User: How does a small helical binder cover a patch of PilH, the twitching motility response regulator from Gammaproteobacteria, where hydrophobic side chains lie among charged ones?

Target sequence: MSAIKTILIADDSQTERLYLSRILQDAGYQVIVATSGNEARILAETHQPDVIFLDIIMEDGDGYQTCRNLRRQPATATTPIIMVSSKSNPVDMQWAKKLGANHYLVKPYTPGAILAQLTAL

Starting binder: SLTIREQLQVALAELQDSHRGLARQKRSLIADQGEFADQNEFREELSELIGLIRIVEGQIADTERKLQ

Folding the sequences together gives this model.
């Protein structure tokens, strides 16, 4: 991973989207927001973000399905995906990893934890 | 602070939520079988998911046993 400039956030919670967007924008990243898994897939194909933060729980489906779909879409097949979830059971983390997630971040998170995910890619 | 019983009840609820999520994923995966170009890939994903569901079911049973 060379340079990260553009980050897509997929989360159907306005409060969480605004919070994560602020952290990333303050760190100098361009942020694209999606409010659903389907929107995330479309925007990721169109904009080719360098990283995707993907919430597992979204109203139109869950983030696991979105992660699987992003990996099967040629334009996004290798795009780094960081799953974000309140679920901390290793089973949920193992499933996310099987579907192709690069990292798994448990809520609640700090700005430092978010930025550390990016440097670890 | 929570009592031990209350801690177990919270843990059980979280395990049940994980189970529901994985069960939903299993239904979705089966419904999407036709989207897999490689049927060996489909079978591998389904097998792993079934294994993870079994793990959670064991965790639920263990927690229920502690609540008896």

Expert: It has to bury nonpolar surface while leaving nearby charges with partners or water. This 68-residue minibinder lays two helices across the target's Val91 and Trp95, which are bordered by Arg68, Arg72, Lys87 and Lys98. Every structure and effect on binding here is a computed judgment of a modelled interface, with nothing measured.

User: Taking the best design so far as the parent each time, what does glycine in place of Leu29 do?

Expert: This variant is predicted to bind far more weakly. Leu29, in the binder's first helix, only grazes the target's Arg68, yet with glycine no reliable bound arrangement emerges. So small a contact hardly explains the loss; flexible glycine may destabilize the helix.

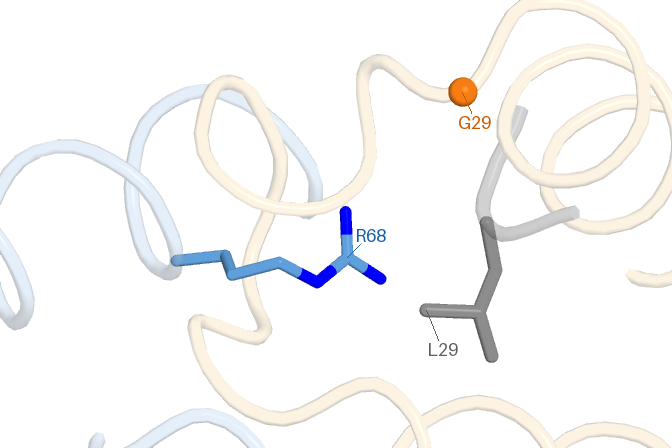
Glycine (orange) in place of Leu29 (gray), overlaid on the parent's pose, with the target's Arg68 in blue. Only one of the repeated predictions is pictured each time, with dashes for its possible hydrogen bonds; the description keeps to bonds found in a majority of the models.

User: What about methionine in place of Leu52?

Expert: It is expected to hurt badly. From the second helix, Leu52 rests against the target's Val91, Gln94 and Trp95, whereas the methionine variant cannot be placed with confidence. Both residues are hydrophobic, which suggests that leucine's compact, branched shape matters here.

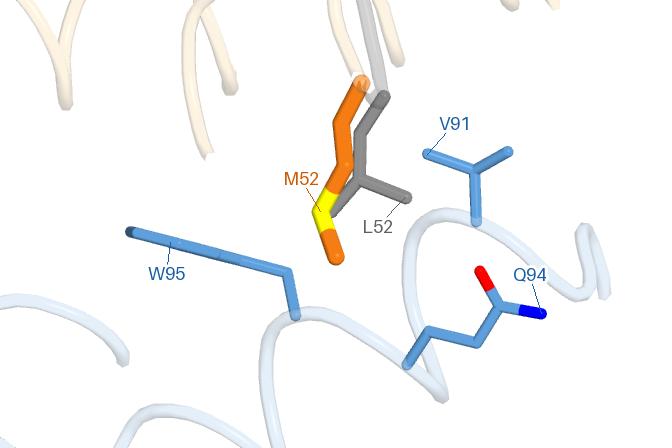
Methionine in place of Leu52, with the target's Val91, Gln94 and Trp95.

User: And tyrosine in place of Asp32?

Expert: Predicted binding is about the same. The first-helix aspartate just brushes the target's Gln65, while tyrosine lies against its Arg68. Aromatic rings often pair well with arginine, but this contact brings no net gain, and the parent stays.

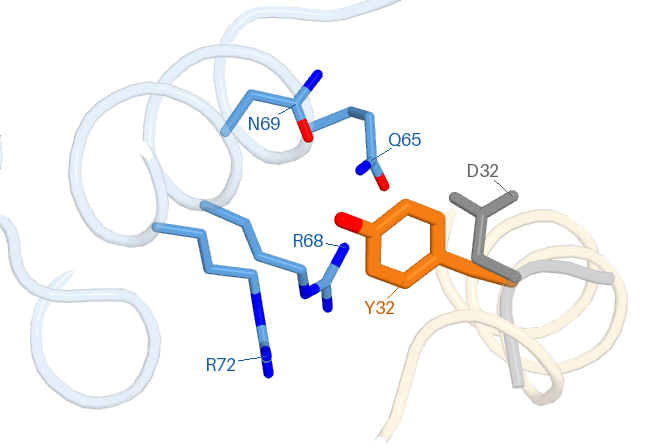
Tyrosine in place of Asp32, with the target's Gln65, Arg68, Asn69 and Arg72.

User: How does glutamine in place of Asp17 fare?

Expert: It is predicted to be harmless, though it is not kept. This first-helix position trades a salt bridge with the target's Lys87 for packing against it, and the binder's Gln25 gains a hydrogen bond to the target's Gln65. The charge pair seems replaceable.

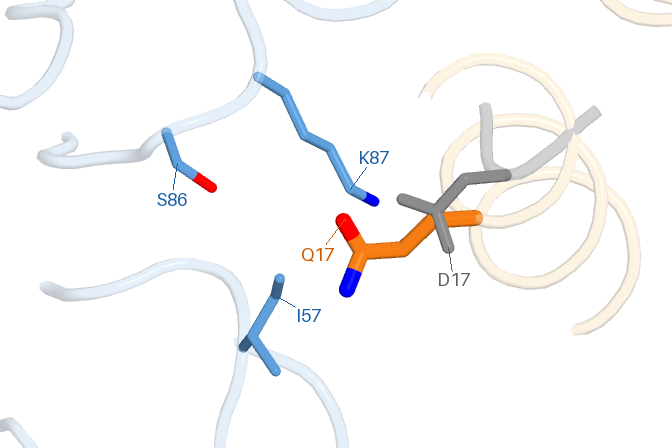
Glutamine in place of Asp17, with the target's Ile57, Ser86 and Lys87.

User: What happens with serine in place of Glu41?

Expert: Little change in binding is expected, so the parent stands. Glu41, in the second helix, forms a salt bridge with the target's Arg72, and the short serine finds no lasting contact. Perhaps that bridge is worth little because water competes for both charges.

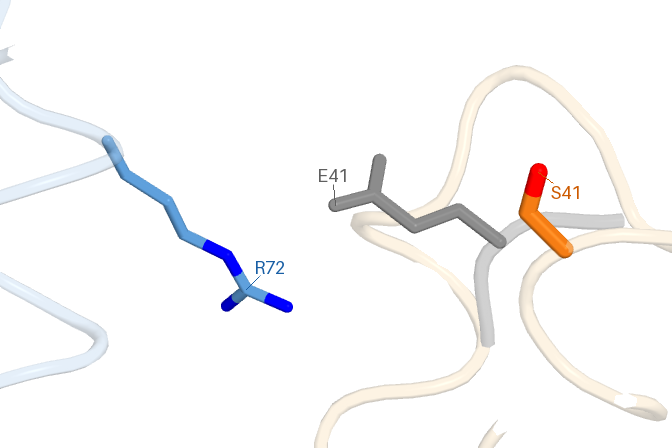
Serine in place of Glu41, with the target's Arg72.

User: And tyrosine in place of Gln25?

Expert: That is predicted to be very harmful. Gln25 reaches from the first helix to hydrogen-bond with the target's Asp62, Arg68 and Trp95 while leaning on its Tyr64. With tyrosine there is no convincing complex, probably because a large, rigid ring cannot fit this polar network.

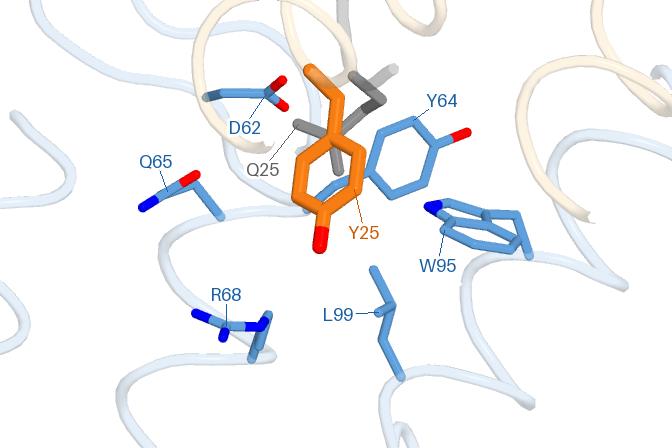
Tyrosine in place of Gln25, with the target's Asp62, Tyr64, Arg68 and Trp95.

User: What about valine in place of Gln25 together with tyrosine in place of Leu52?

Expert: The variant is predicted to bind much more weakly, and its placement is unreliable. Valine cannot make glutamine's side-chain hydrogen bonds, and tyrosine may crowd the target's Val91, Gln94 and Trp95, where leucine fits. Either substitution, or both, could be responsible.

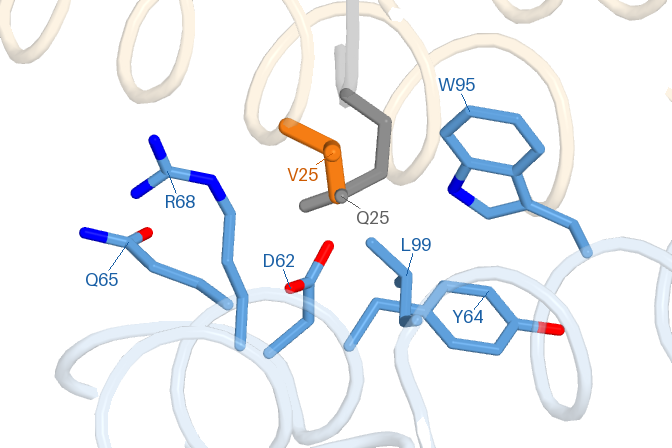
Valine in place of Gln25, with the target's Asp62, Tyr64, Arg68 and Trp95.

User: What does aspartate in place of Glu44 do?

Expert: It is expected to help, and this variant becomes the parent. Either acid at this second-helix position forms a salt bridge with the target's Lys98, while elsewhere the binder's Asp32 gains a hydrogen bond to the target's Gln65. The shorter side chain may hold the bridge with less loss of freedom, or let the binder settle differently.

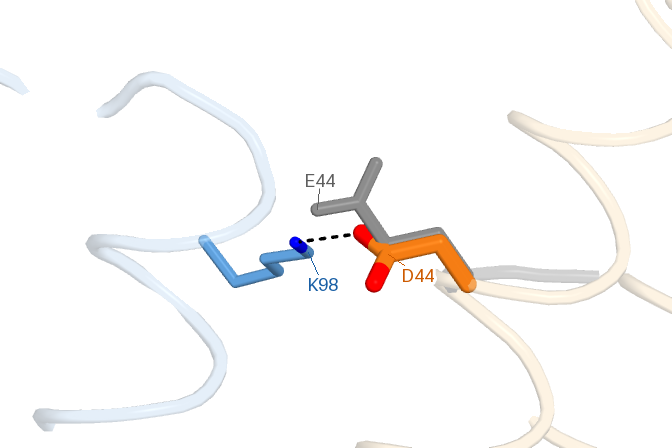
Aspartate in place of Glu44, with the target's Lys98.

User: And aspartate in place of Glu35?

Expert: This one is predicted to be neutral and is not carried forward. Glu35, at the end of the first helix, makes a salt bridge with the target's Arg72, which aspartate scarcely reaches. Again, a single bridge to that arginine appears dispensable.

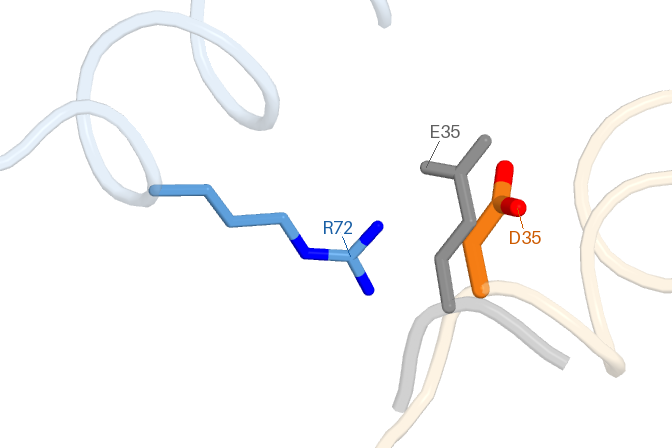
Aspartate in place of Glu35, with the target's Arg72.

User: How does tyrosine in place of Leu15 fare?

Expert: The variant is predicted to bind more tightly, so Tyr15 joins Asp44 in the parent. Leucine and tyrosine alike make only glancing contact from the first helix with the target's Asn89, so the contacts do not explain the gain.

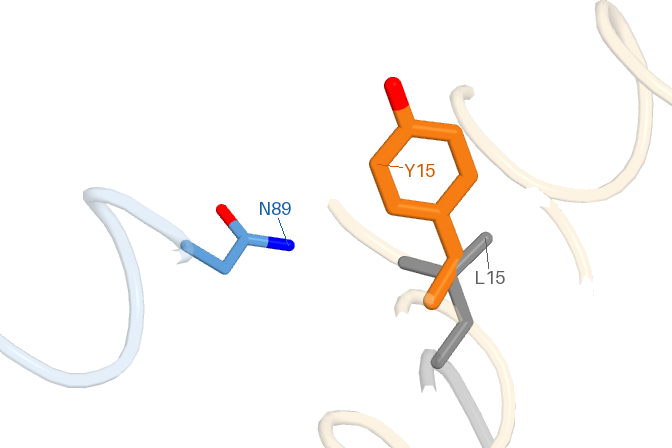
Tyrosine in place of Leu15, with the target's Asn89.

User: What about lysine in place of Leu49?

Expert: Lysine is expected to hurt severely. Leu49, in the second helix, sits against the target's Trp95, and the variant has no dependable binding position. The likely cost is burying a charge against a largely nonpolar surface, in a region already rich in positive residues.

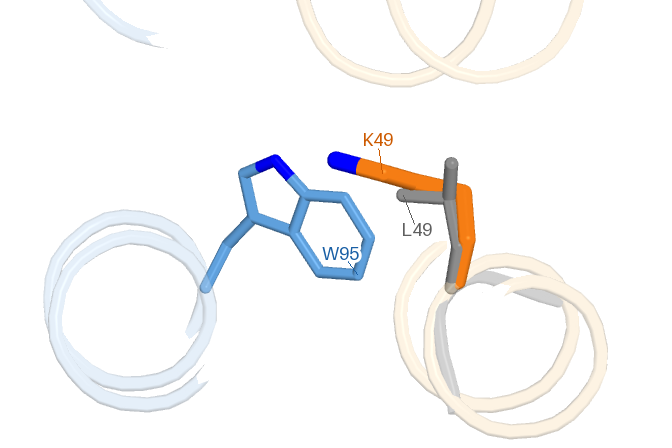
Lysine in place of Leu49, with the target's Trp95.

User: And glutamate in place of Gln25, with leucine in place of Glu45?

Expert: Together they are predicted to be helpful, and both enter the parent. At position 25, glutamate keeps glutamine's packing against the target's Tyr64 and Trp95 and its hydrogen bond to Trp95, but exchanges a hydrogen bond to Asp62 for a salt bridge with Arg68. Position 45, in the second helix, gives up its own bridge to Arg68 as leucine settles against the target's Trp95 and Lys98.

The binder's Leu29 also gains packing against that arginine, its Asp32 a salt bridge to it, and its Asp17 a backbone hydrogen bond with the target's Lys87. Plausibly the first helix takes over pairing with the arginine while the second covers more tryptophan, but neither substitution can be credited alone.

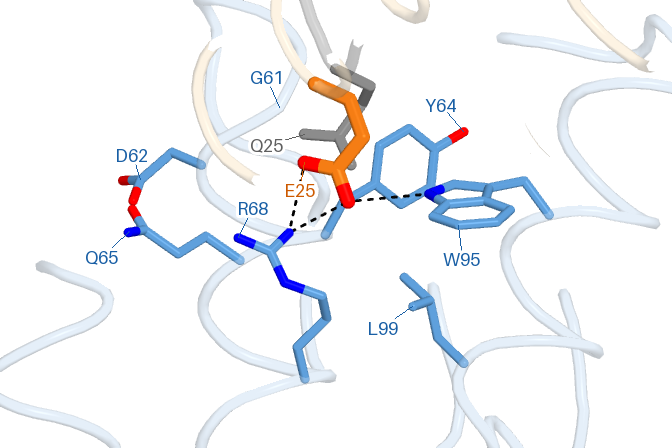
Glutamate in place of Gln25, with the target's Asp62, Tyr64, Arg68 and Trp95.

User: What happens with aspartate in place of Ser18 and methionine in place of Ile55?

Expert: Predicted binding holds level, and the parent stays. In the first helix, Ser18 hydrogen-bonds to the target's Asn89 and Asp92. Aspartate keeps the Asn89 bond and adds a salt bridge with Lys87, but brings its negative charge close to Asp92, so attraction and repulsion may cancel. In the second helix, methionine meets the target's Val91 as isoleucine does.

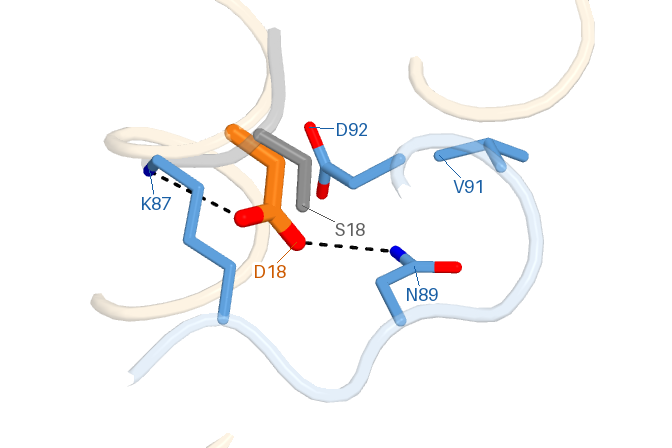
Aspartate in place of Ser18, with the target's Lys87, Asn89, Val91 and Asp92.

User: What does methionine in place of Leu45 do?

Expert: It is predicted to be harmless, with no gain to carry forward. Methionine retains leucine's contact with the target's Trp95 but loses that with Lys98, which gains a salt bridge from the binder's Glu48. The binder's Leu29 also reaches the tryptophan. Keeping that ring covered may be what counts.

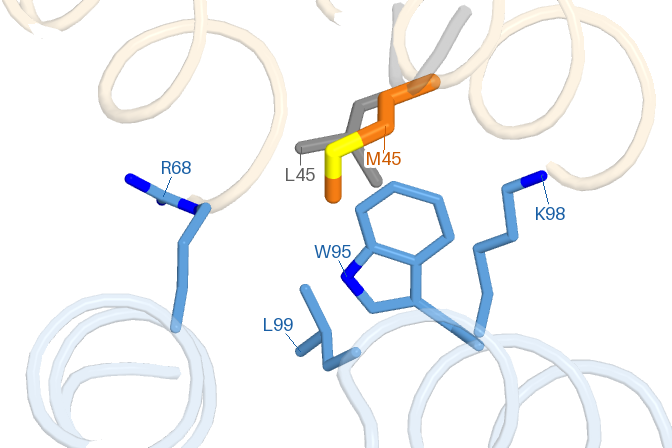
Methionine in place of Leu45, with the target's Arg68, Trp95, Lys98 and Leu99.

User: And histidine in place of Asp17, with valine in place of Glu25?

Expert: This variant is predicted to bind more weakly. Histidine lies against the target's Lys87 without aspartate's salt bridge or backbone hydrogen bond. Valine still touches the target's Tyr64 and Trp95 but loses the bridge to Arg68 and the hydrogen bond to Trp95. The arginine also loses contact with the binder's Leu29 and Asp32, though it gains Phe36.

Since position 17 tolerates glutamine in an earlier parent, the lost polar contacts at 25 are the likelier cause, but the pair leaves that unproven.

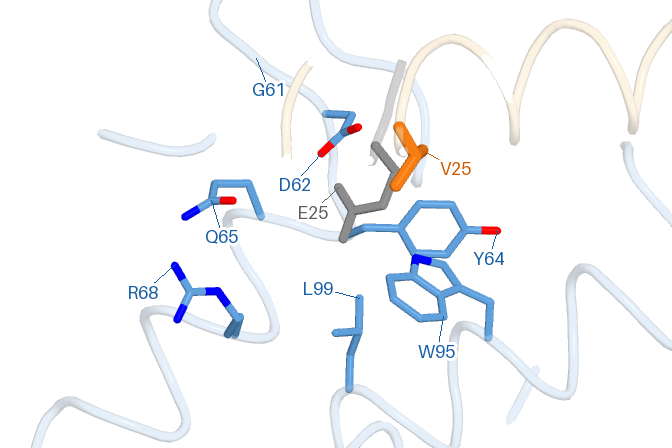
Valine in place of Glu25, with the target's Asp62, Tyr64, Arg68 and Trp95.

User: How does isoleucine in place of Ala37 fare?

Expert: It is expected neither to help nor to hurt, so alanine remains. From the loop between the binder's helices, both residues merely skim the target's Arg72. The added bulk apparently finds little to cover.

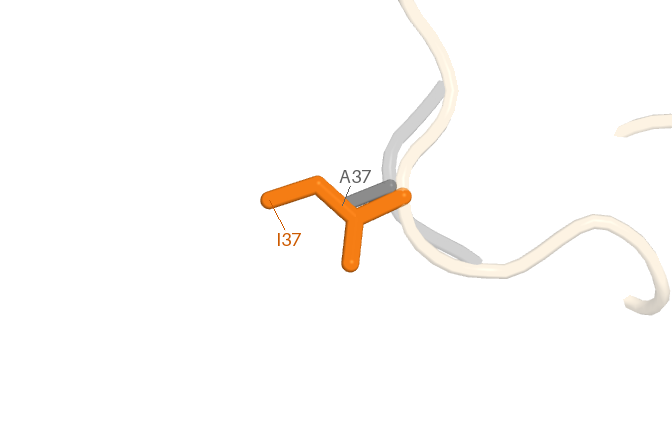
Isoleucine in place of Ala37, with no target residue near enough to draw.

User: What about aspartate in place of Ala37, with valine in place of Leu45?

Expert: The pair is predicted to be harmless, and the parent is unchanged. Aspartate loses alanine's faint touch on the target's Arg72, while valine keeps contact with its Trp95 but not Lys98. As with methionine, the binder's Glu48 gains a bridge to that lysine, which may compensate.

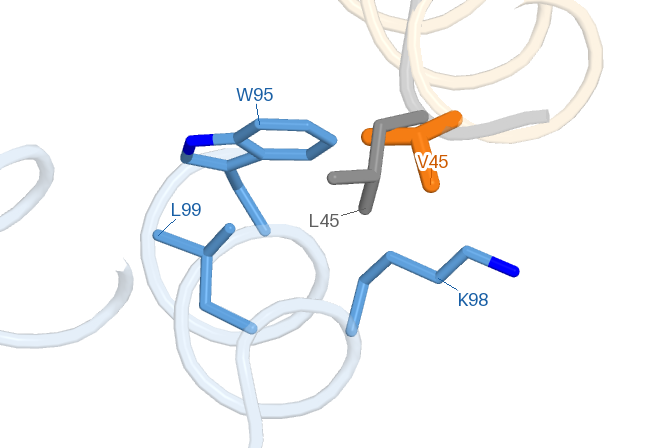
Valine in place of Leu45, with the target's Trp95, Lys98 and Leu99.

User: And alanine in place of Val56?

Expert: No real change in binding is predicted, and valine stays. Val56, in the second helix, presses on the target's Val91, which alanine hardly reaches. The binder's Leu52 and Ile55 may cover that residue well enough.

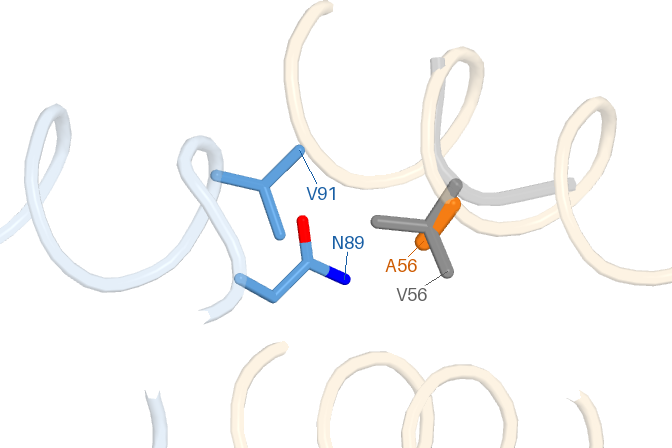
Alanine in place of Val56, with the target's Asn89 and Val91.

User: What does histidine in place of Tyr15 do?

Expert: The variant is predicted to bind about as tightly as the parent, which is retained. Like tyrosine, histidine only brushes the target's Asn89. Either ring seems to serve, for reasons the contacts do not reveal.

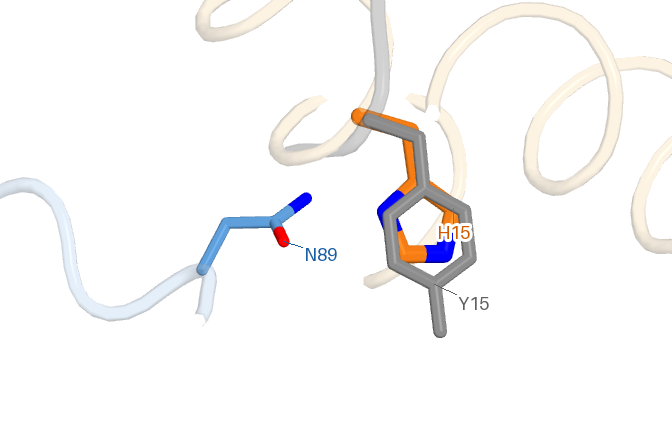
Histidine in place of Tyr15, with the target's Asn89.

User: Which design comes out best overall?

Expert: The best carries tyrosine in place of Leu15, glutamate in place of Gln25, aspartate in place of Glu44 and leucine in place of Glu45. It is predicted to bind far more tightly than the start, with a confidently modelled interface.

Its sequence: SLTIREQLQVALAEYQDSHRGLAREKRSLIADQGEFADQNEFRDLLSELIGLIRIVEGQIADTERKLQ

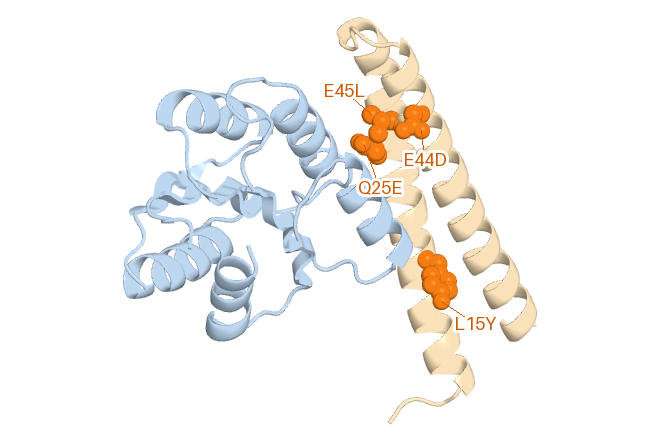
The final complex, with the target pale blue, the binder pale orange and side chains that differ from the start as orange spheres.

User: So what does this target want from a binder?

Expert: The predictions favor a close hydrophobic fit over the target's Trp95 and Val91, carried by leucines at binder positions 49 and 52. Position 45 accepts leucine, methionine or valine against the tryptophan. At position 25 they favor a slender polar side chain that hydrogen-bonds to that ring and engages the target's Arg68, with the best result from glutamate alongside a nonpolar residue at 45.

Around this core, they favor aspartate at binder position 44, facing the target's Lys98, and tyrosine or histidine at 15. Individual salt bridges to the target's Arg72 and Lys87 appear optional, and binder positions 37 and 56 tolerate the changes tried. The predictions argue against glycine at 29, lysine at 49, methionine at 52 and tyrosine at 25. Valine at 25 and tyrosine at 52 also look risky, although each appears only with another substitution.